# Fitting a minibinder to a DM13 domain-containing protein

The surface this binder covers on its target, a DM13 domain-containing protein, is made mostly of strands and their connecting loops, with a short helix alongside. It offers exposed backbone, nonpolar patches and charged side chains.

Target sequence: MSLLLVAGALSACTPAGAPEGQGGAAATSSPAASASATGHWTEVFEGEFVSQAVTTRGRAVLTVTPGRVELKLANFSTGAGGNLHVHLNPGKLRPKAGEMGLSSSNTFVVAPLKARRGAQSYDLTAMWKELPEVQSVTIYQYSARARRAYGTANLVRRY

Starting minibinder, 92 residues: EKLSDRFKNIKLLYAEGDILVFKAEEDGIEFAWLKYKDKIIPYDVFIDINGVKYIGEVIRAFVLGKYLYQVALVNKKYYIVKKDIKEILSEN

Modelled complex:
């Protein structure tokens, strides 16, 4: 989050045209370097789903840019059951020592799950700045008598 | 039957008569639970902050008068929620 704010302040880093590389000496494809400096940035966090109460497979990909935050589920599948929801958590499944584990505490409700199988995406842009921290994605089933975690994907920064 | 057959890492928050409020792990994630007699239901609380819905961390529960109170924490802020005990019994 802090890094995103610094990258957001990167809009104050003016585009400085390309240093150079045309003719093999100075400017490269100069506009690209300048555009990169002016605030075209992307951060990607991703992880594979681990099954919990129900077999759940696939990958979660969280993409953060200055104007858009998107969560994608790729090659996704989970089991039967009604009232499934996508949650973002501040903790991780099977945390290492010193890391916060999974708890219902401060988990953020994204939306009902759009489909039990297949690629799907969720636009988080409007709410992103309100979130305290995101470490994982869980597929939850709600019912009057239970809260079931179907599966969780820990999100790790992709370099 | 036994809580330990279903749950791990049970942490008691409140117990009086037929009412038991606890936190416990199921399927690798911790939730708050209410047990009344032989019924066990989720006892989490949803807190809306600026249009974002959270499940608060239940840190305390108690009975006062006809209400079962729940103290929840979201982003370092406390919320107090209450439910009429008769409503809890009639819904479940």
């Amino acid at each position: 989050m802090s890094l995103l704010l610094v990258a957001g302040a990167l809009s104050a880093c003016t585009p400085a045209g390309a240093p150079e590389g045309q003719g093999g000496a100075a400017a490269t494809s100069s506009p690209a370097a300048s555009a990169s400096a002016t605030g075209h940035w992307t951060e990607v966090f991703e992880g594979e789903f681990v099954s919990q109460a129900v077999t759940t497979r696939g990958r979660a990909v969280l993409t953060v840019t200055p104007g858009r935050v998107e969560l994608k589920l790729a090659n996704f599948s989970t089991g039967a059951g009604g009232n499934l929801h996508v949650h973002l958590n501040p903790g991780k499944l099977r945390p290492k020592a010193g890391e916060m584990g999974l708890s219902s505490s401060n988990t953020f409700v994204v939306a009902p799950l759009k489909a039990r199988r297949g690629a799907q995406s969720y636009d988080l842009t409007a709410m992103w700045k309100e979130l305290p921290e995101v470490q994982s994605v869980t597929i939850y089933q709600y019912s009057a008598r239970a809260r079931r975690a179907y599966g969780t994907a820990n999100l790790v920064r992709r370099y | 039957e036994k809580l330990s057959d279903r749950f791990k890492n049970i942490k008691l928050l409140y117990a009086e008569g037929d009412i038991l409020v606890f936190k416990a792990e199921e399927d690798g994630i911790e939730f708050a639970w209410l047990k009344y007699k032989d019924k066990i239901i989720p006892y989490d609380v949803f807190i809306d902050i600026n249009g974002v819905k959270y499940i608060g961390e239940v840190i305390r529960a108690f009975v006062l008068g006809k209400y079962l109170y729940q103290v929840a924490l979201v982003n370092k802020k406390y919320y107090i929620v209450k439910k009429d005990i008769k409503e809890i019994l009639s819904e479940n």

Every structure and every effect on binding described here comes from computation rather than experiment. Each variant is made from the parent, meaning the best design so far, and compared with it. Target residues are always labelled as such, and all others belong to the binder.

## 1. D44L

Is D44L predicted to be a help, a hindrance or neither for binding?

Result: A large hindrance. In the parent, strand residue D44 forms a salt bridge with target R147. Leucine has no charge to offer the arginine, which probably explains the loss, although the variant cannot be placed reliably on the target. D44 stays.

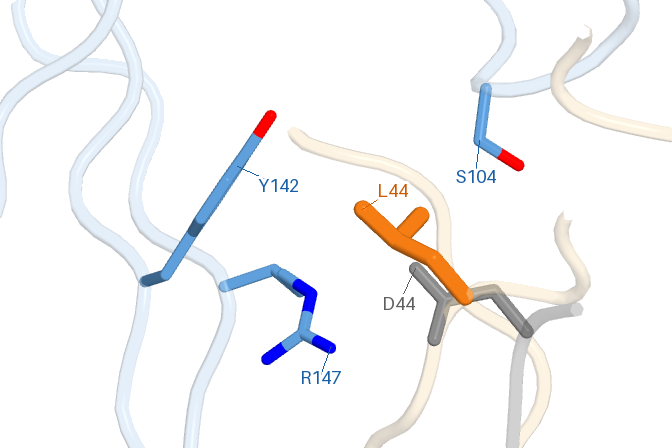
D44L laid onto the parent's pose near target S104, Y142 and R147, with the old side chain gray, the new one orange and target residues blue. Dashes in these pictures mark polar contacts in a single prediction; the text goes by what most predictions agree on, which may be fewer bonds.

## 2. P42Y, D44E and L73N

Is modelled binding tighter or looser after P42Y, D44E and L73N?

Result: Much looser, so none is kept. All three sit in strands: P42 rests against target R145, A146 and R147, D44 pairs with target R147, and L73 grazes target N106. Bulky tyrosine or longer glutamate may spoil a close fit, but there is no dependable pose, and no mutation can be singled out.

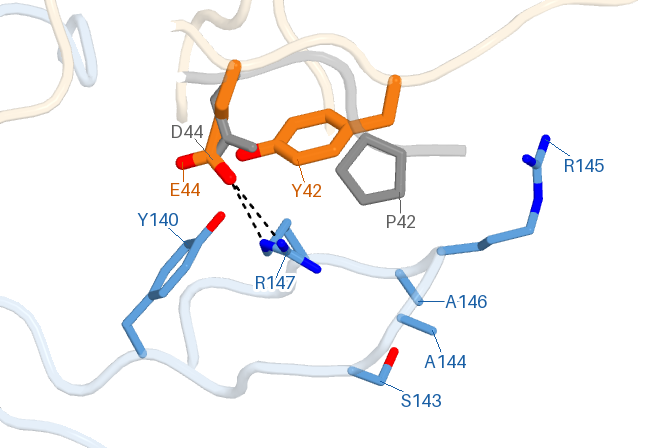
P42Y and D44E beside target Y140 and the target segment from S143 to R147.

## 3. G28V and I55L

Is the variant with G28V and I55L expected to bind worse than the parent?

Result: Yes, worse. In a loop, V28 contacts target Q52, M100 and G101, where glycine only skimmed the surface. In a strand, L55 keeps backbone pairing with target T107 but loses isoleucine's contacts with target H87 and S104. The binder shifts, and E30 loses its hydrogen bonds to target S104. Either mutation could be responsible, and both are dropped.

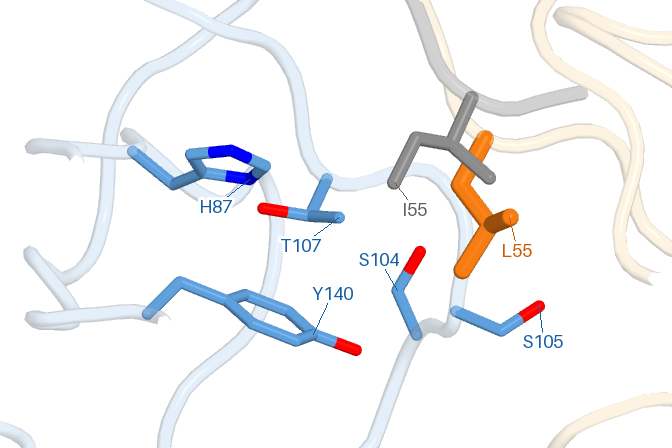
I55L among target H87, S104, S105, T107 and Y140.

## 4. I29A, A32I and P42V

Do I29A, A32I and P42V together favor or disfavor predicted binding?

Result: They strongly disfavor it and are discarded. Of these strand residues, I29 nestles against target L102, Y140 and A149, P42 lies along target R145 to R147, and A32 makes no lasting contact. Shrinking I29 plausibly removes useful nonpolar surface, but the variant's placement is too uncertain to check this.

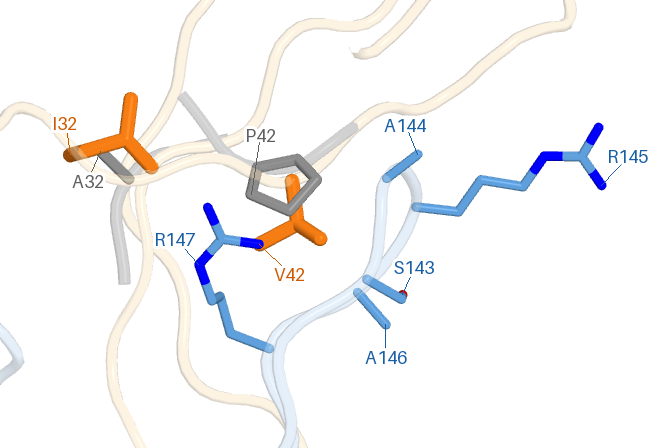
P42V and A32I laid onto the parent's pose, with target S143 to R147.

## 5. Y54N

What is the computed verdict on Y54N: help, hindrance or neither?

Result: A hindrance, so Y54 stays. This strand tyrosine touches target N106 and P132 and hydrogen-bonds to the backbone of target E130. Asparagine contacts target F108 instead, and in the shifted pose E30 and F31 lose contacts with target S104. A small polar side chain may be a poor match for this partly nonpolar patch.

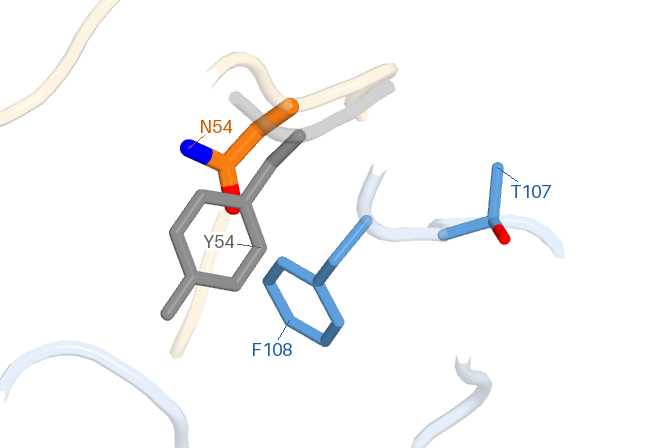
Y54N near target T107 and F108, with the parent laid onto the new pose.

## 6. E30D, W33L and I55S

Should we expect tighter or looser binding after E30D, W33L and I55S?

Result: Far looser, and the parent stands. D30 trades the backbone bonds to target S104 for a hydrogen bond to target S105. L33 loses tryptophan's contact with target A146. S55 still pairs with the backbone of target T107 but gives up isoleucine's side-chain packing. All three strand residues shrink, so the cost may be shared.

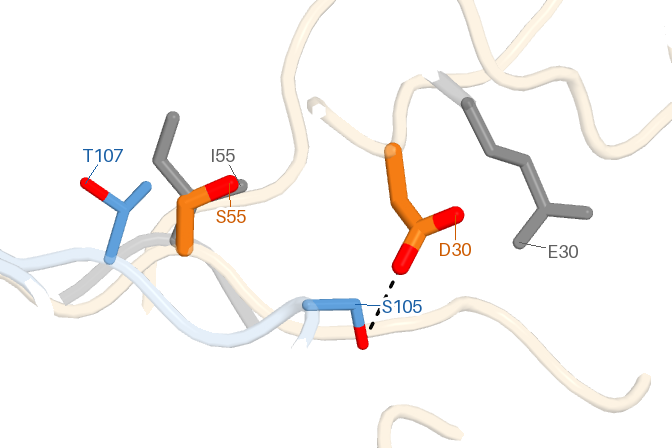
I55S and E30D near target S105 and T107, with the parent laid onto the new pose.

## 7. I29L, F31H and Y54V

Is predicted binding worse than the parent's with I29L, F31H and Y54V?

Result: No, it is better, and this variant becomes the parent. Among these strand residues, L29 keeps target L102 and Y140, leaves target A149, and reaches target S104, R147 and R148. H31 retains only phenylalanine's contact with target R147. V54 lies against target N106 and F108. Like asparagine, it gives up tyrosine's hydrogen bond, but being nonpolar it may suit the aromatic neighbor better.

The pose shifts: D27 loses its contacts, E30 hydrogen-bonds to target S103, and K8 and E25 form salt bridges with target E99 and K96, respectively. Those bridges also appear in variants 3 and 5, so they are unlikely to explain the gain alone. Credit belongs to the mutations as a set.

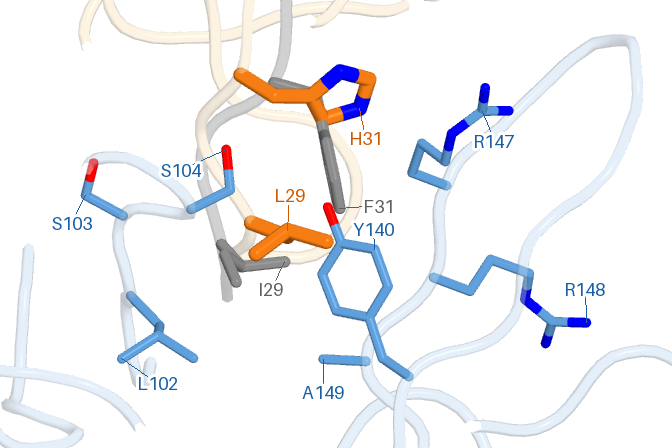
I29L and F31H against target L102 to S104, Y140 and R147 to A149.

## 8. I55V

Does I55V favor or disfavor modelled binding?

Result: It disfavors binding, so I55 stays. Valine is also branched and nonpolar, but a carbon shorter. It keeps backbone pairing with target T107 and leans on that residue, losing contact with target S104. Leucine and serine lose that contact too, suggesting that isoleucine's particular shape matters.

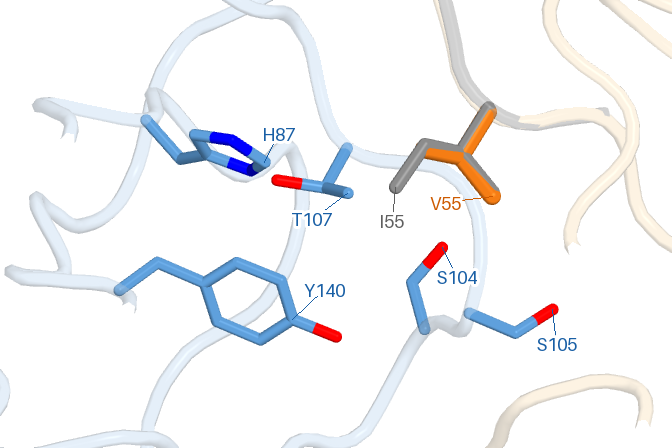
I55V among target H87, S104, S105, T107 and Y140.

## 9. E57K and N75D

Are E57K and N75D expected to help binding, hinder it or do neither?

Result: They hinder it greatly and are dropped. Strand residue E57 sits against target S105, which the oppositely charged lysine only brushes. Loop position 75 gains a negative charge and remains at the fringe, near target N106. As the binder moves, L29 loses target R147 and R148, and E30 loses backbone pairing with target L102. The altered charges may drive this movement.

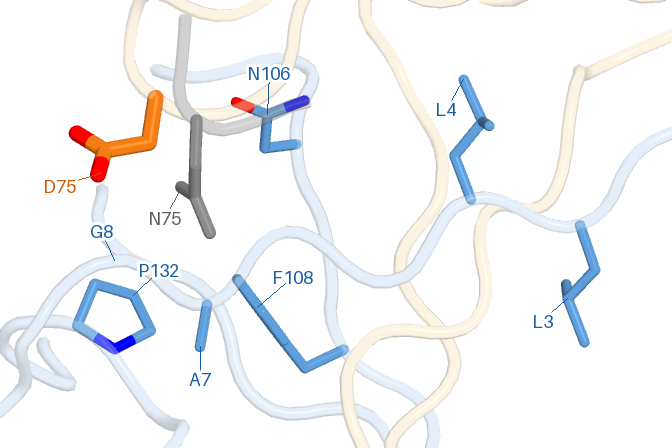
N75D with nearby target residues, including L4, N106, F108 and P132.

## 10. G28K and K77N

Is computed binding tighter or looser after G28K and K77N?

Result: Much looser, so neither is kept. K28 preserves glycine's backbone bond with target L102 and adds contact with target L93, while strand position 77 stays off the interface. Elsewhere, the K8 and E25 salt bridges vanish, as does the hydrogen bond from R6 to the backbone of target R145. Both replacements of G28 occur in poorer variants, hinting that the loop needs glycine's flexibility, though neither is tested alone.

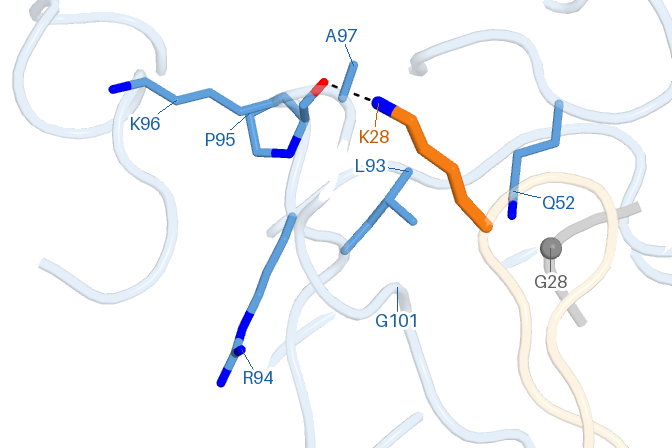
G28K near target Q52, L93 to A97 and G101.

## 11. E30D, I40D and F46I

Is the variant with E30D, I40D and F46I predicted to bind worse than the parent?

Result: Yes, far worse, and it is set aside. E30 pairs with the backbone of target L102 and S104 and hydrogen-bonds to target S103. D30 loses all of this, perhaps because aspartate is shorter and less suited to strands. On the next strand, D40 loses a faint contact with target R145, while I46 still meets target Y142. E30D is the likeliest cause, but it is never isolated.

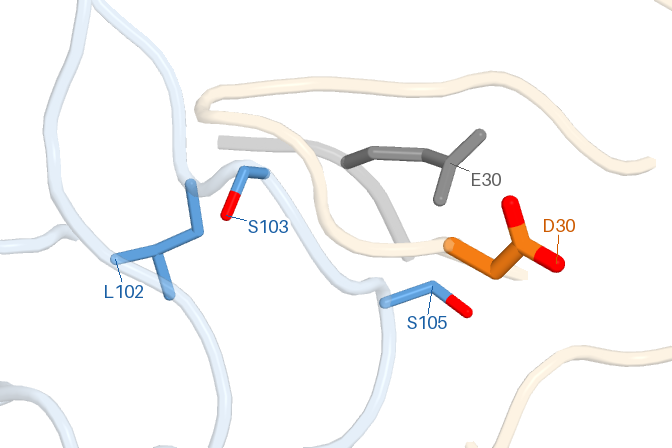
E30D beside target L102, S103 and S105.

## 12. K77R

Does the prediction for K77R favor or disfavor binding?

Result: It disfavors binding, so K77 stays. Lysine makes no stable contact, and arginine, with the same charge, merely grazes target A9. In the shifted pose, L29 loses target R147 and R148, and E30 loses its pairing with target L102. The local contacts do not explain why.

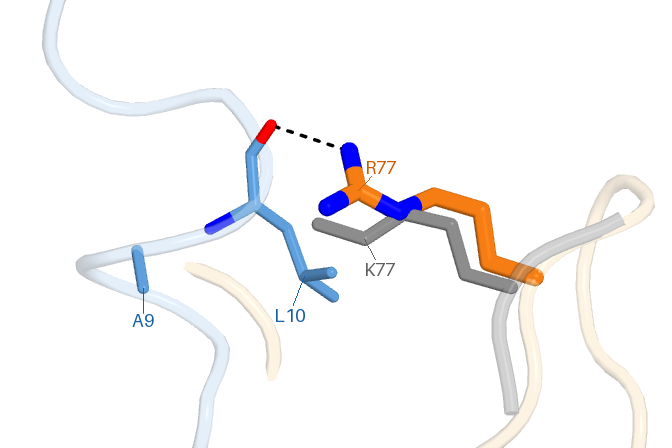
K77R near target A9 and L10, with the parent laid onto the new pose.

## 13. F46L

Is F46L a help, a hindrance or neither for modelled binding?

Result: A hindrance. The ring of F46 rests on target Y142, whereas leucine only skims target V109 and Y142. H31 gains a hydrogen bond to target Y140, but R6, K8 and E25 lose their polar links. The broad aromatic side chain may help steady the pose, and it is retained.

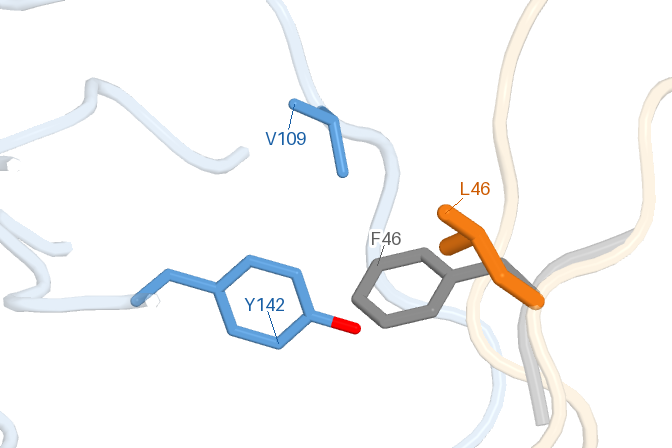
F46L near target V109 and Y142, with the parent laid onto the new pose.

## 14. I41V and K83L

Is binding predicted to be tighter or looser after I41V and K83L?

Result: Tighter, and both strand mutations carry forward. Position 41 makes only glancing contact with target A144 before and after, and position 83 makes no steady contact, so neither directly explains the gain. The effect may be indirect: in the adjusted pose, L29 reaches target S103 and H31 hydrogen-bonds to target S104.

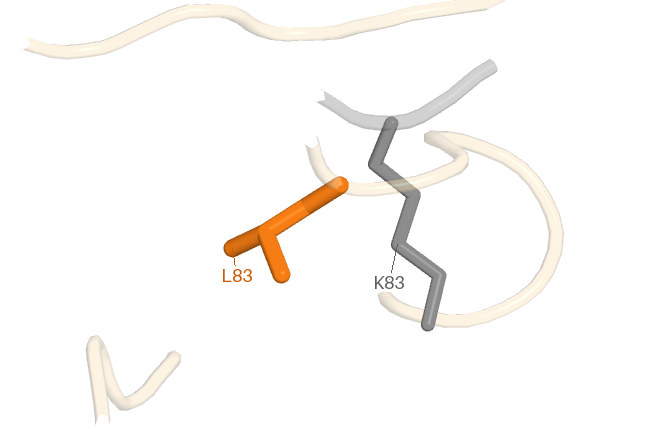
K83L, with no target residue close enough to be drawn.

## 15. E91N

Is the E91N variant expected to bind worse than the parent?

Result: No, it is better, and N91 is kept. In the loop at the binder's end, glutamate scarcely reaches target A144, whereas asparagine hydrogen-bonds to that residue's backbone. Its neutral amide can donate as well as accept hydrogen bonds, which may make it the better partner.

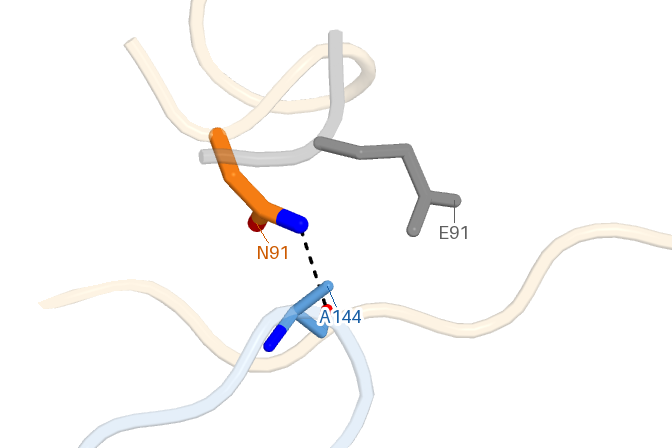
E91N beside target A144, with the parent laid onto the new pose.

## What this target wants from a binder

The best design is variant 15, carrying I29L, F31H, I41V, Y54V, K83L and E91N. Its interface is modelled with confidence, and it is predicted to bind far better than the start.

Final sequence: EKLSDRFKNIKLLYAEGDILVFKAEEDGLEHAWLKYKDKIVPYDVFIDINGVKVIGEVIRAFVLGKYLYQVALVNKKYYIVKLDIKEILSNN

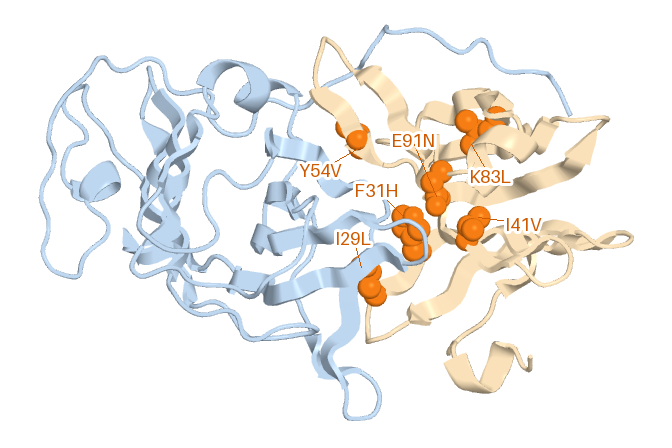
The final complex, with the target pale blue, the binder pale orange and side chains that differ from the start as orange spheres.

The predictions favor backbone pairing along two stretches: G28 and E30 with target L102 and S104, and K53 and I55 with target N106, T107 and V109. Around these, they favor nonpolar side chains, with leucine at 29 against target L102 and Y140, valines at 52 and 54 against target F108, and isoleucine specifically at 55.

Along target Y140 to R147, the favored design has a negative aspartate at 44 for target R147, an aromatic ring at 46 for target Y142 and a neutral amide at 91 for the backbone of target A144. H31, W33 and P42 add packing, though none is tested alone.

The predictions argue against removing the charge at 44, putting asparagine at 54, or shrinking 46 or 55. Combined mutations also caution against shortening E30, replacing G28 or P42, and reversing the charge at 57. Even a mild mutation away from the interface deserves checking, because it can shift the modelled pose for better or worse.